The binder covers one flank of a small ubiquitin-related modifier 4-like protein from Malvoideae. This surface offers an exposed β-strand edge, with a helix bearing aromatic and charged side chains on one side and a tryptophan on the face of the sheet on the other. The binder is a 77-residue miniprotein.

Target sequence: MVGKERVTAATQSTLISLSRVKEEDPIVVKVQGQTQANTLNYWMGRNTPLRFLMRDYCERTGAVFKYTTFHVDGLRIASTKTPHDLGMEDGDIIDANSNQSGG

Starting binder sequence: NNLSLAEKKKHGSEMRKKMSKIETFLEKKGIPRKEKEKILEAALKIEVAKLKKKGVKAKAKLEKDPEFGFNIIIEIQ

All structures and binding outcomes described here come from computational prediction, and none has been measured.

The binder's second strand extends the target's sheet, with F70, I72, I74 and I76 forming backbone hydrogen bonds to target V21, S19, S17 and L15, respectively. Its first helix lies across target L15, W43 and V21, while its first strand reaches target F52. Each variant is compared with the parent sequence, meaning the best design up to that point.

## Variant 1: L62V and E75D

Binder L62, in the first strand, only grazes target V21. E75, in the second, rests against target T14 and forms a salt bridge with target R60. When it comes to this pair of mutations, predicted binding stays about where it was. V62 makes no lasting contact, while D75 keeps the bridge, so a shorter acid appears able to reach the arginine. The parent sequence is retained.

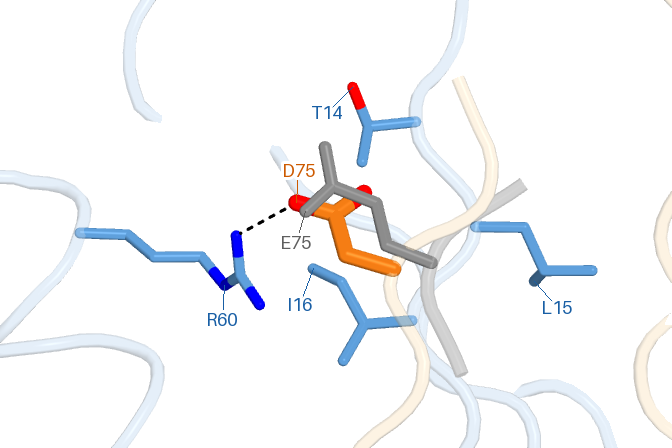
E75D beside target T14, L15, I16 and R60, with the old side chain gray, the new one orange and target residues blue. These views use one predicted model apiece and draw its polar contacts as dashes; some don't hold up in repeat predictions, and the text doesn't count them.

## Variant 2: I73L and E75A

Both mutations lie in the binder's second strand, where I73 touches target L18 and E75 pairs with target R60. When they are introduced, the modelled complex is hardly different in strength, and neither is kept. L73 reaches target I16, L18 and D56, whereas A75 gives up the salt bridge. Either that bridge is dispensable or gains elsewhere, including one between binder E27 and target K22, offset its loss.

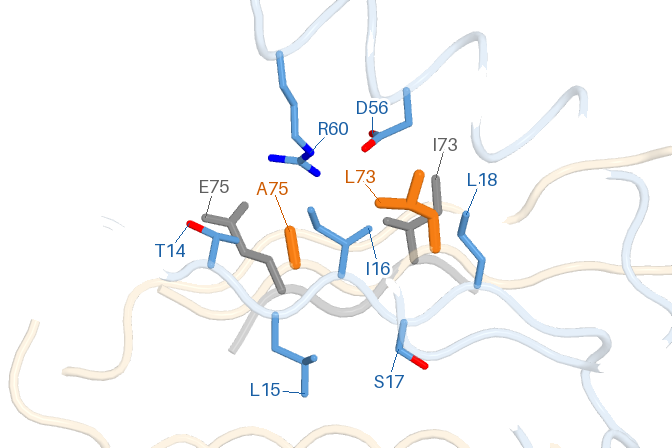
I73L and E75A with target T14 through L18, D56 and R60.

## Variant 3: K61Y and D65F

Aromatic rings replace two charges in the binder's first strand: K61, which brushes target E59, and D65, which lies against target F52. Introducing them lowers the predicted affinity, so the parent sequence stands. The variant cannot be placed reliably on the target, leaving no contacts to explain the loss or assign it to either mutation.

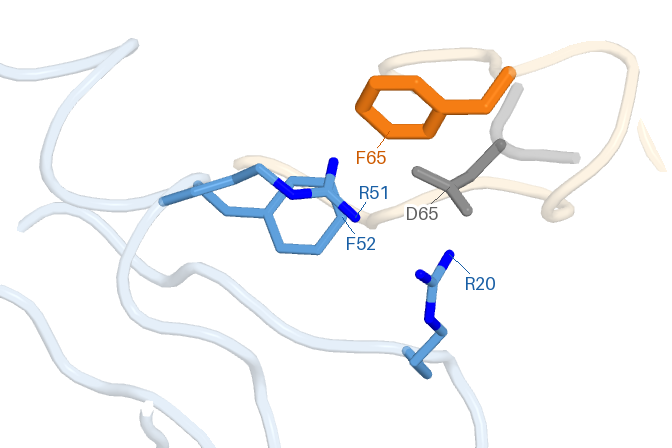
D65F with target R20, R51 and F52.

## Variant 4: I72L

Binder I72 pairs through its backbone with target S19 and leans its side chain on target V21. With leucine in its place, the complex is predicted to hold much as before. L72 keeps the backbone bond but loses the side-chain contact, which suggests that the strand pairing matters more here. The mutation is not carried forward.

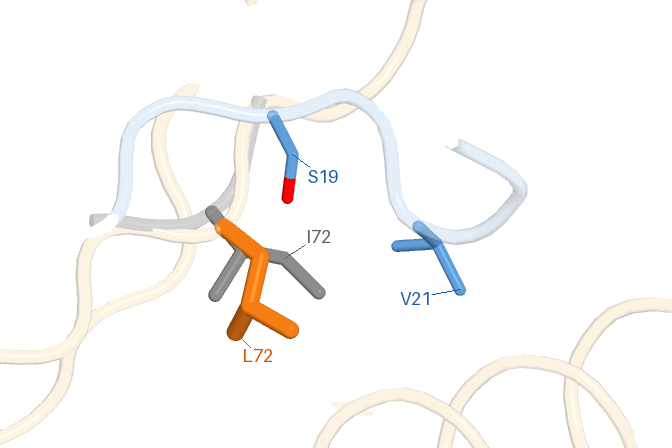
I72L with target S19 and V21.

## Variant 5: F68N and E75L

At the start of the binder's second strand, F68 nestles against target R20, P49 and F52; farther along, E75 meets target T14 and R60. Modeling suggests that, upon these mutations, the binder loses affinity, and both are dropped. No dependable bound arrangement emerges, so the cause is uncertain, although the earlier alanine at position 75 argues against blaming the salt bridge alone.

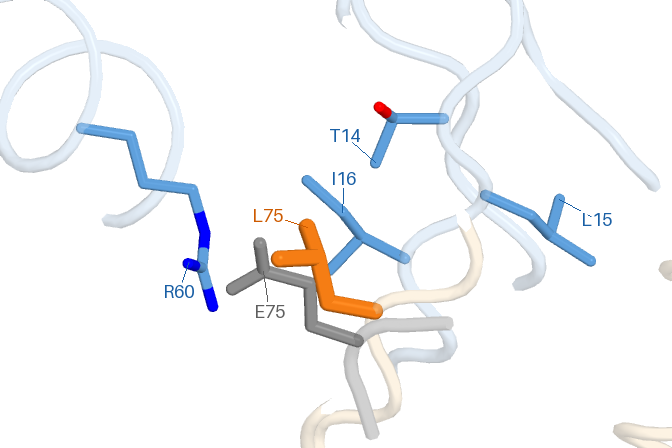
E75L with target T14, L15, I16 and R60.

## Variant 6: I73T and E75P

Binder I73 contacts target L18, and E75 bridges to target R60, both from within the paired strand. With threonine and proline at these positions, predicted binding gets worse, and the parent sequence remains. The bound geometry is too uncertain to read. Proline lacks an amide hydrogen and could distort the strand, but its effect cannot be separated from that of the smaller, more polar threonine.

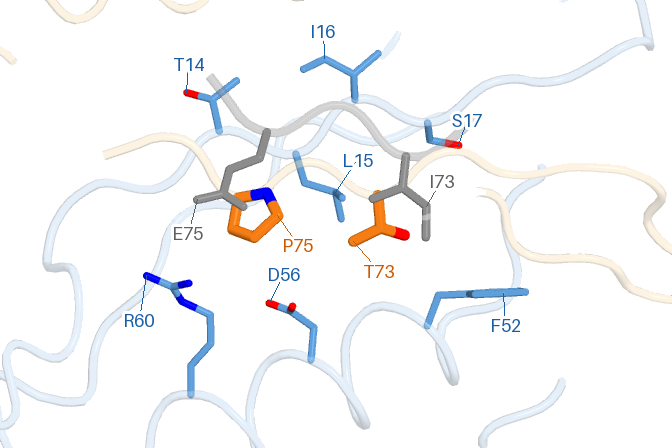
I73T and E75P with target T14 through S17, F52, D56 and R60.

## Variant 7: E75K

This mutation reverses the charge of binder E75, the partner of target R60. When it is introduced, the computed complex is about as tight as before. K75 lies along target T14 and I16 despite the like charge nearby. The salt bridge therefore seems to contribute little, as is common for ion pairs exposed to water. The parent sequence keeps its glutamate.

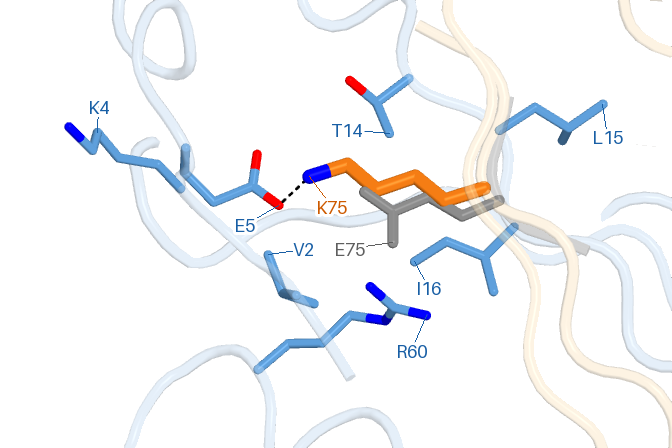
E75K with nearby target residues, including T14, I16 and R60.

## Variant 8: G12V

G12, in the binder's first helix, has no side chain and scarcely reaches target W43. Introducing valine greatly raises the predicted affinity, and the variant becomes the parent sequence. V12 sits against the tryptophan, and binder I76 now contacts target L15 and W43, although binder K8 and S13 lose contacts. Valine probably fills a gap beside the indole ring and buries nonpolar surface; replacing a flexible glycine may also steady the helix.

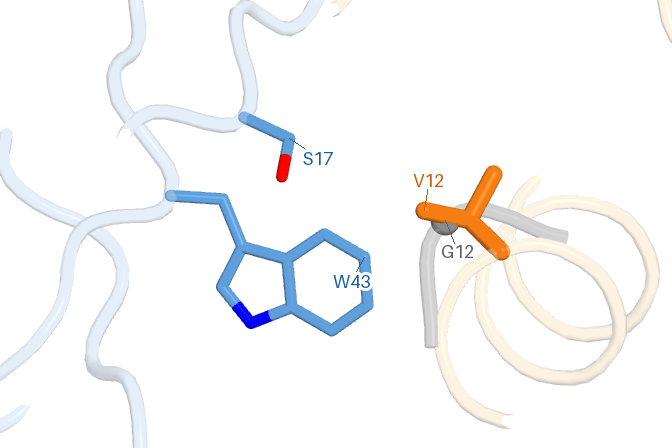
G12V with target S17 and W43.

## Variant 9: E63I and F68G

In the current parent sequence, E63 of the first strand touches target F52, and F68 of the second touches target P49. Owing to the two mutations, the modelled complex strengthens greatly, and both are carried forward. I63 keeps the contact with target F52, G68 only skims target R20, and binder I73 gains target D56. A hydrocarbon plausibly suits the phenyl ring better than a carboxylate does, and glycine may ease the turn into the strand, but neither mutation is tested alone.

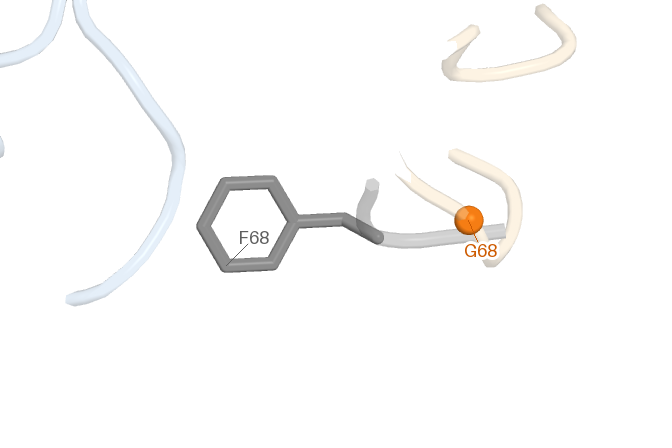
F68G, with the old binder laid onto the new pose and no target residue close enough to draw.

## Variant 10: K17R and S20I

These positions in the binder's first helix make only glancing contacts, K17 with target E23 and S20 with target V21 and K22. Modeling suggests that the mutated binder loses a great deal of affinity, and the pair is discarded. Neither new side chain gains a firm hold, and binder R16 loses its hydrogen bond to target S17 and its contact with target S19. The added bulk may shift how the helix sits.

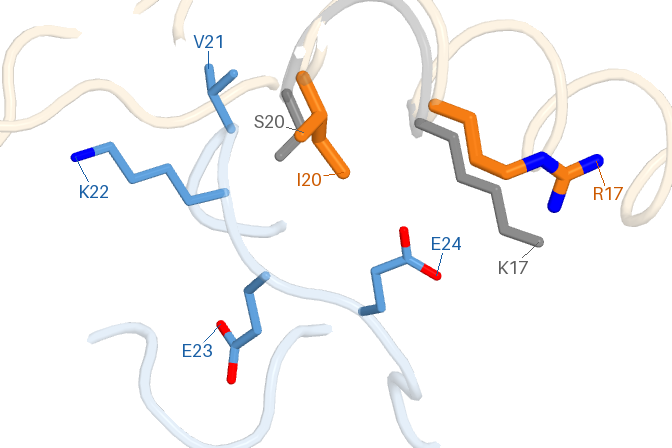
S20I and K17R with target V21, K22, E23 and E24.

## Variant 11: S13N and I73R

Binder S13, in the first helix, is at the margin of target W43, while I73 lies against target L18 and D56. When it comes to these mutations, predicted binding gets much worse, and neither is kept. Yet N13 reaches the tryptophan, and R73 forms salt bridges with target D56 and E59. Repulsion from target R60, or the cost of stripping water from a charge beside target L18, may outweigh those bridges, though N13 could share the blame.

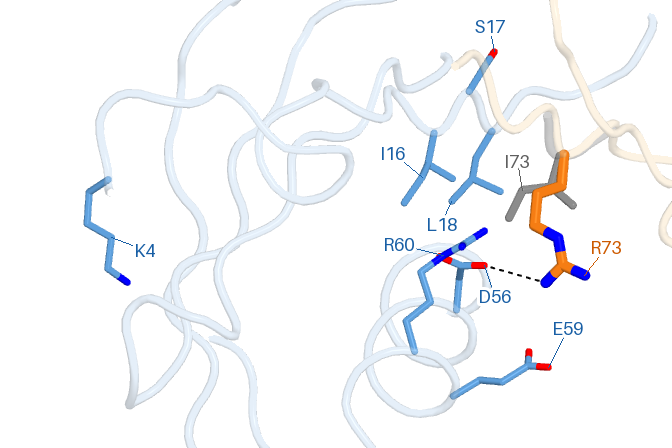
I73R with nearby target residues, including L18, D56, E59 and R60.

## Variant 12: R16L and I74V

Both binder residues engage target S17: R16 by a hydrogen bond from the helix, where it also touches target S19, and I74 by strand pairing. When the mutations are introduced, the computed complex is far weaker, so the parent sequence stands. V74 preserves the pairing, but L16 hardly reaches either serine, and binder E27 loses its bridge to target K22. Leucine's inability to hydrogen-bond with this polar patch is a plausible cause.

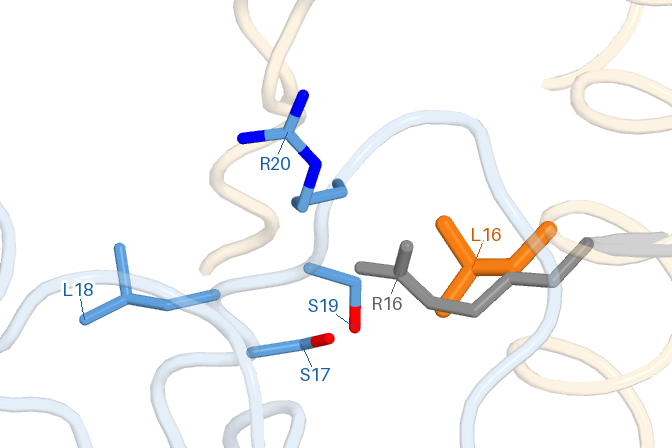
R16L with target S17, L18, S19 and R20.

## Variant 13: M19Y and I73Y

Binder M19, in the first helix, just brushes target V21, and I73 contacts target L18 and D56. Introducing tyrosine at both sharply lowers the expected affinity, and the variant is set aside. Y73 keeps the same partners, while Y19 finds none. Binder E23, E27 and I63 lose their contacts with target V21, K22 and F52, respectively, suggesting that one or both rings disturb the wider fit.

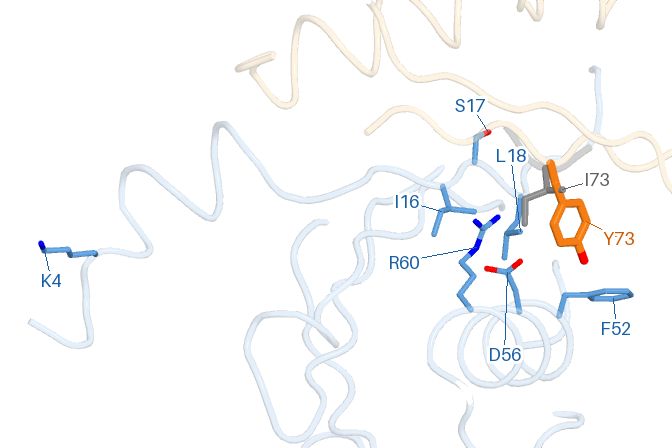
I73Y with nearby target residues, including L18, F52, D56 and R60.

## Variant 14: K9M and N71V

Binder K9 lies on target W43 from the first helix. N71, in the second strand, touches target S19, R20 and F52 and hydrogen-bonds to the backbone of that arginine. Owing to these mutations, the complex is predicted to strengthen, and both join the parent sequence. M9 stays on the tryptophan, while V71 trades the hydrogen bond for added contacts with target L18 and T48. Both put nonpolar groups beside aromatic rings, and valine favors strands, so either may account for the gain.

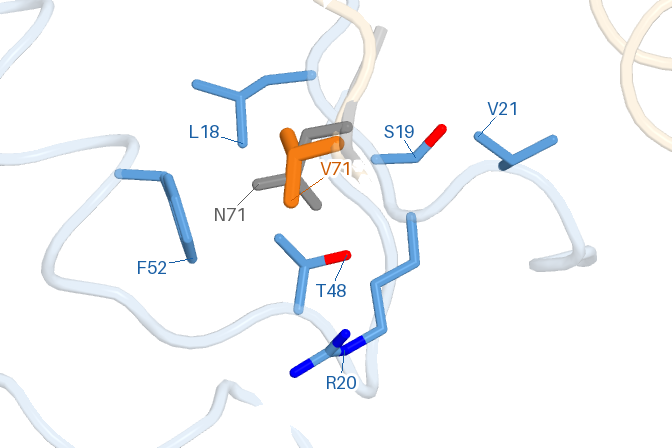
N71V with target L18 through V21, T48 and F52.

## Variant 15: I74V

Binder I74, whose backbone pairs with target S17, is now shortened on its own. Modeling suggests that the binder retains about the same affinity, and the parent sequence is unchanged. V74 keeps the pairing, which does not require the extra carbon. Although the background differs a little, this points to R16L as the main source of the predicted loss in variant 12.

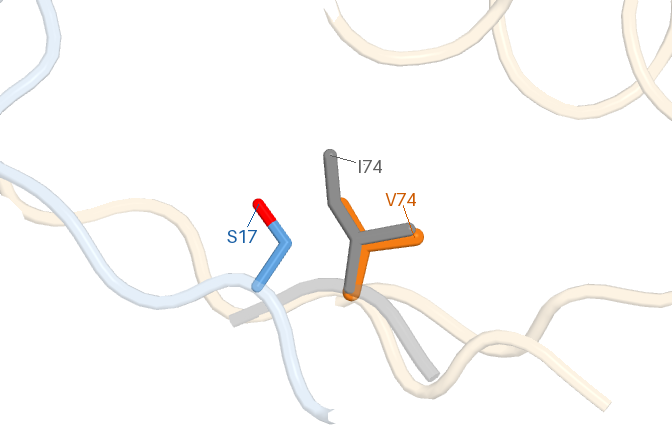
I74V with target S17.

## Variant 16: V12I

Binder V12 rests against target S17 and W43. With the slightly larger isoleucine, predicted binding stays roughly where it was, and valine is retained. I12 holds the tryptophan contact but not the serine one. Either branched side chain seems sufficient to cover the ring.

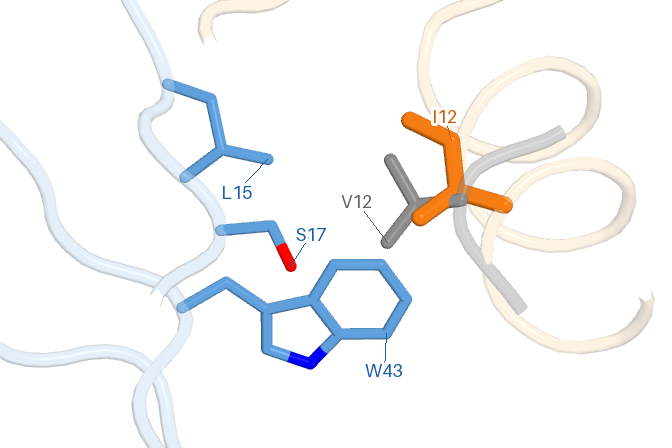
V12I with target L15, S17 and W43.

## Variant 17: G68L and I76F

At opposite ends of the binder's second strand, G68 and I76 hydrogen-bond through their backbones to target R20 and L15. When the larger residues are introduced, the modelled complex is scarcely different in strength, and neither is adopted. L68 contacts target R20, P49 and F52 in place of the hydrogen bond, and F76 keeps its pairing while leaning on target L15. The strand ends appear to accept bulk without a net benefit.

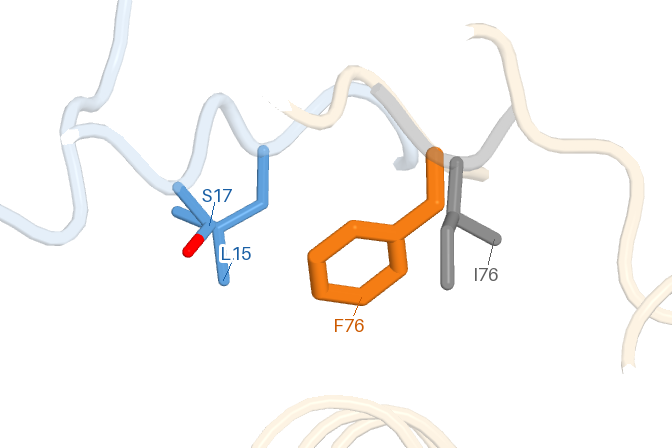
I76F with target L15 and S17.

## Variant 18: V12I and I74V

Binder V12 touches target S17 and W43, and I74 pairs with the same serine. Introducing both mutations keeps the predicted affinity about level, so the parent sequence remains. I12 still covers the tryptophan and V74 still pairs with the strand. Enlarging one side chain while trimming the other appears to offer no advantage.

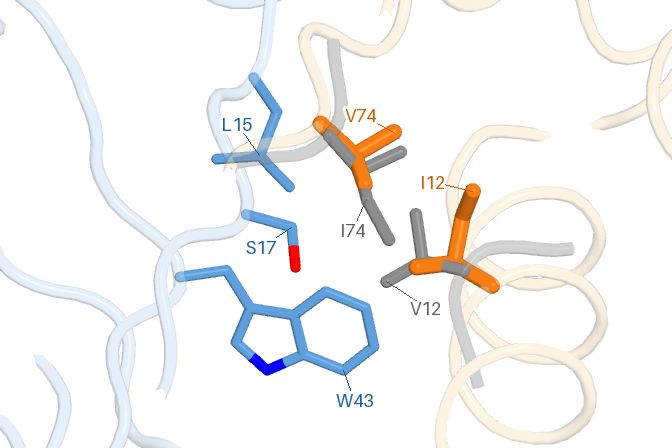
V12I and I74V with target L15, S17 and W43.

## Variant 19: S4D

Binder S4 lies in the loop before the first helix and has no persistent contact with the target. With aspartate there, the complex is expected to hold as before, and the mutation is not kept. D4 also finds no steady partner, consistent with a position outside the interface.

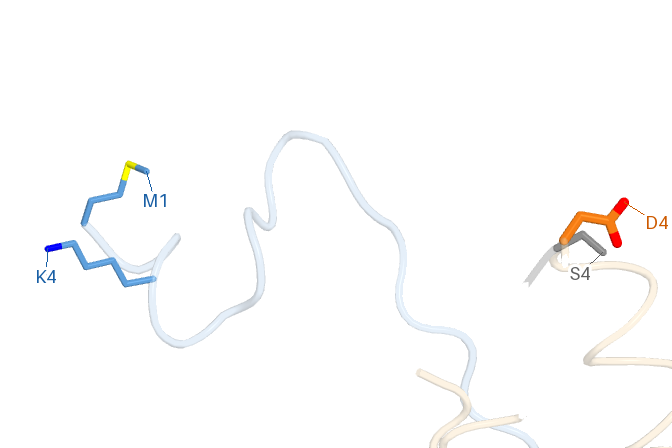
S4D with target M1 and K4.

## What the surface favors

The best design overall is variant 14, which carries K9M, G12V, E63I, F68G and N71V. It is predicted to bind far better than the starting binder, with a confidently modelled interface.

Final binder sequence: NNLSLAEKMKHVSEMRKKMSKIETFLEKKGIPRKEKEKILEAALKIEVAKLKKKGVKAKAKLIKDPEGGFVIIIEIQ

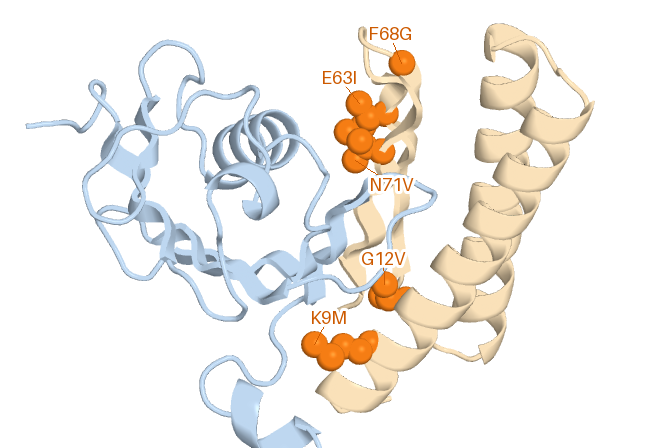
The final complex, with the target pale blue, the binder pale orange and side chains that differ from the start as orange spheres.

The predictions favor a binder that pairs positions 70, 72, 74 and 76 with the target's edge strand and covers the aromatic ring on either side. Target W43 is best served by valine or isoleucine at binder position 12, the only site where a gain is traced to a single mutation. Methionine at 9 beside that ring, and branched nonpolar residues at 63 and 71 against target F52, also belong to the favored pattern, though each arrives with a second mutation. Position 16 appears to need a long hydrogen-bond donor such as arginine for target S17, and position 73 a medium aliphatic residue, isoleucine or leucine, for target L18.

The predictions are more permissive at binder positions 4, 68 and 76, toward conservative changes at 72 and 74, and toward the charge at 75. The warnings all rest on paired mutations: they disfavor proline within the pairing strand, polar, charged or aromatic residues at 73, asparagine at 68 with leucine at 75, aromatic rings at 61 and 65, and added bulk at helix positions 17, 19 and 20. On this surface, well-fitted nonpolar contact around an intact strand pairing is predicted to count for more than extra salt bridges.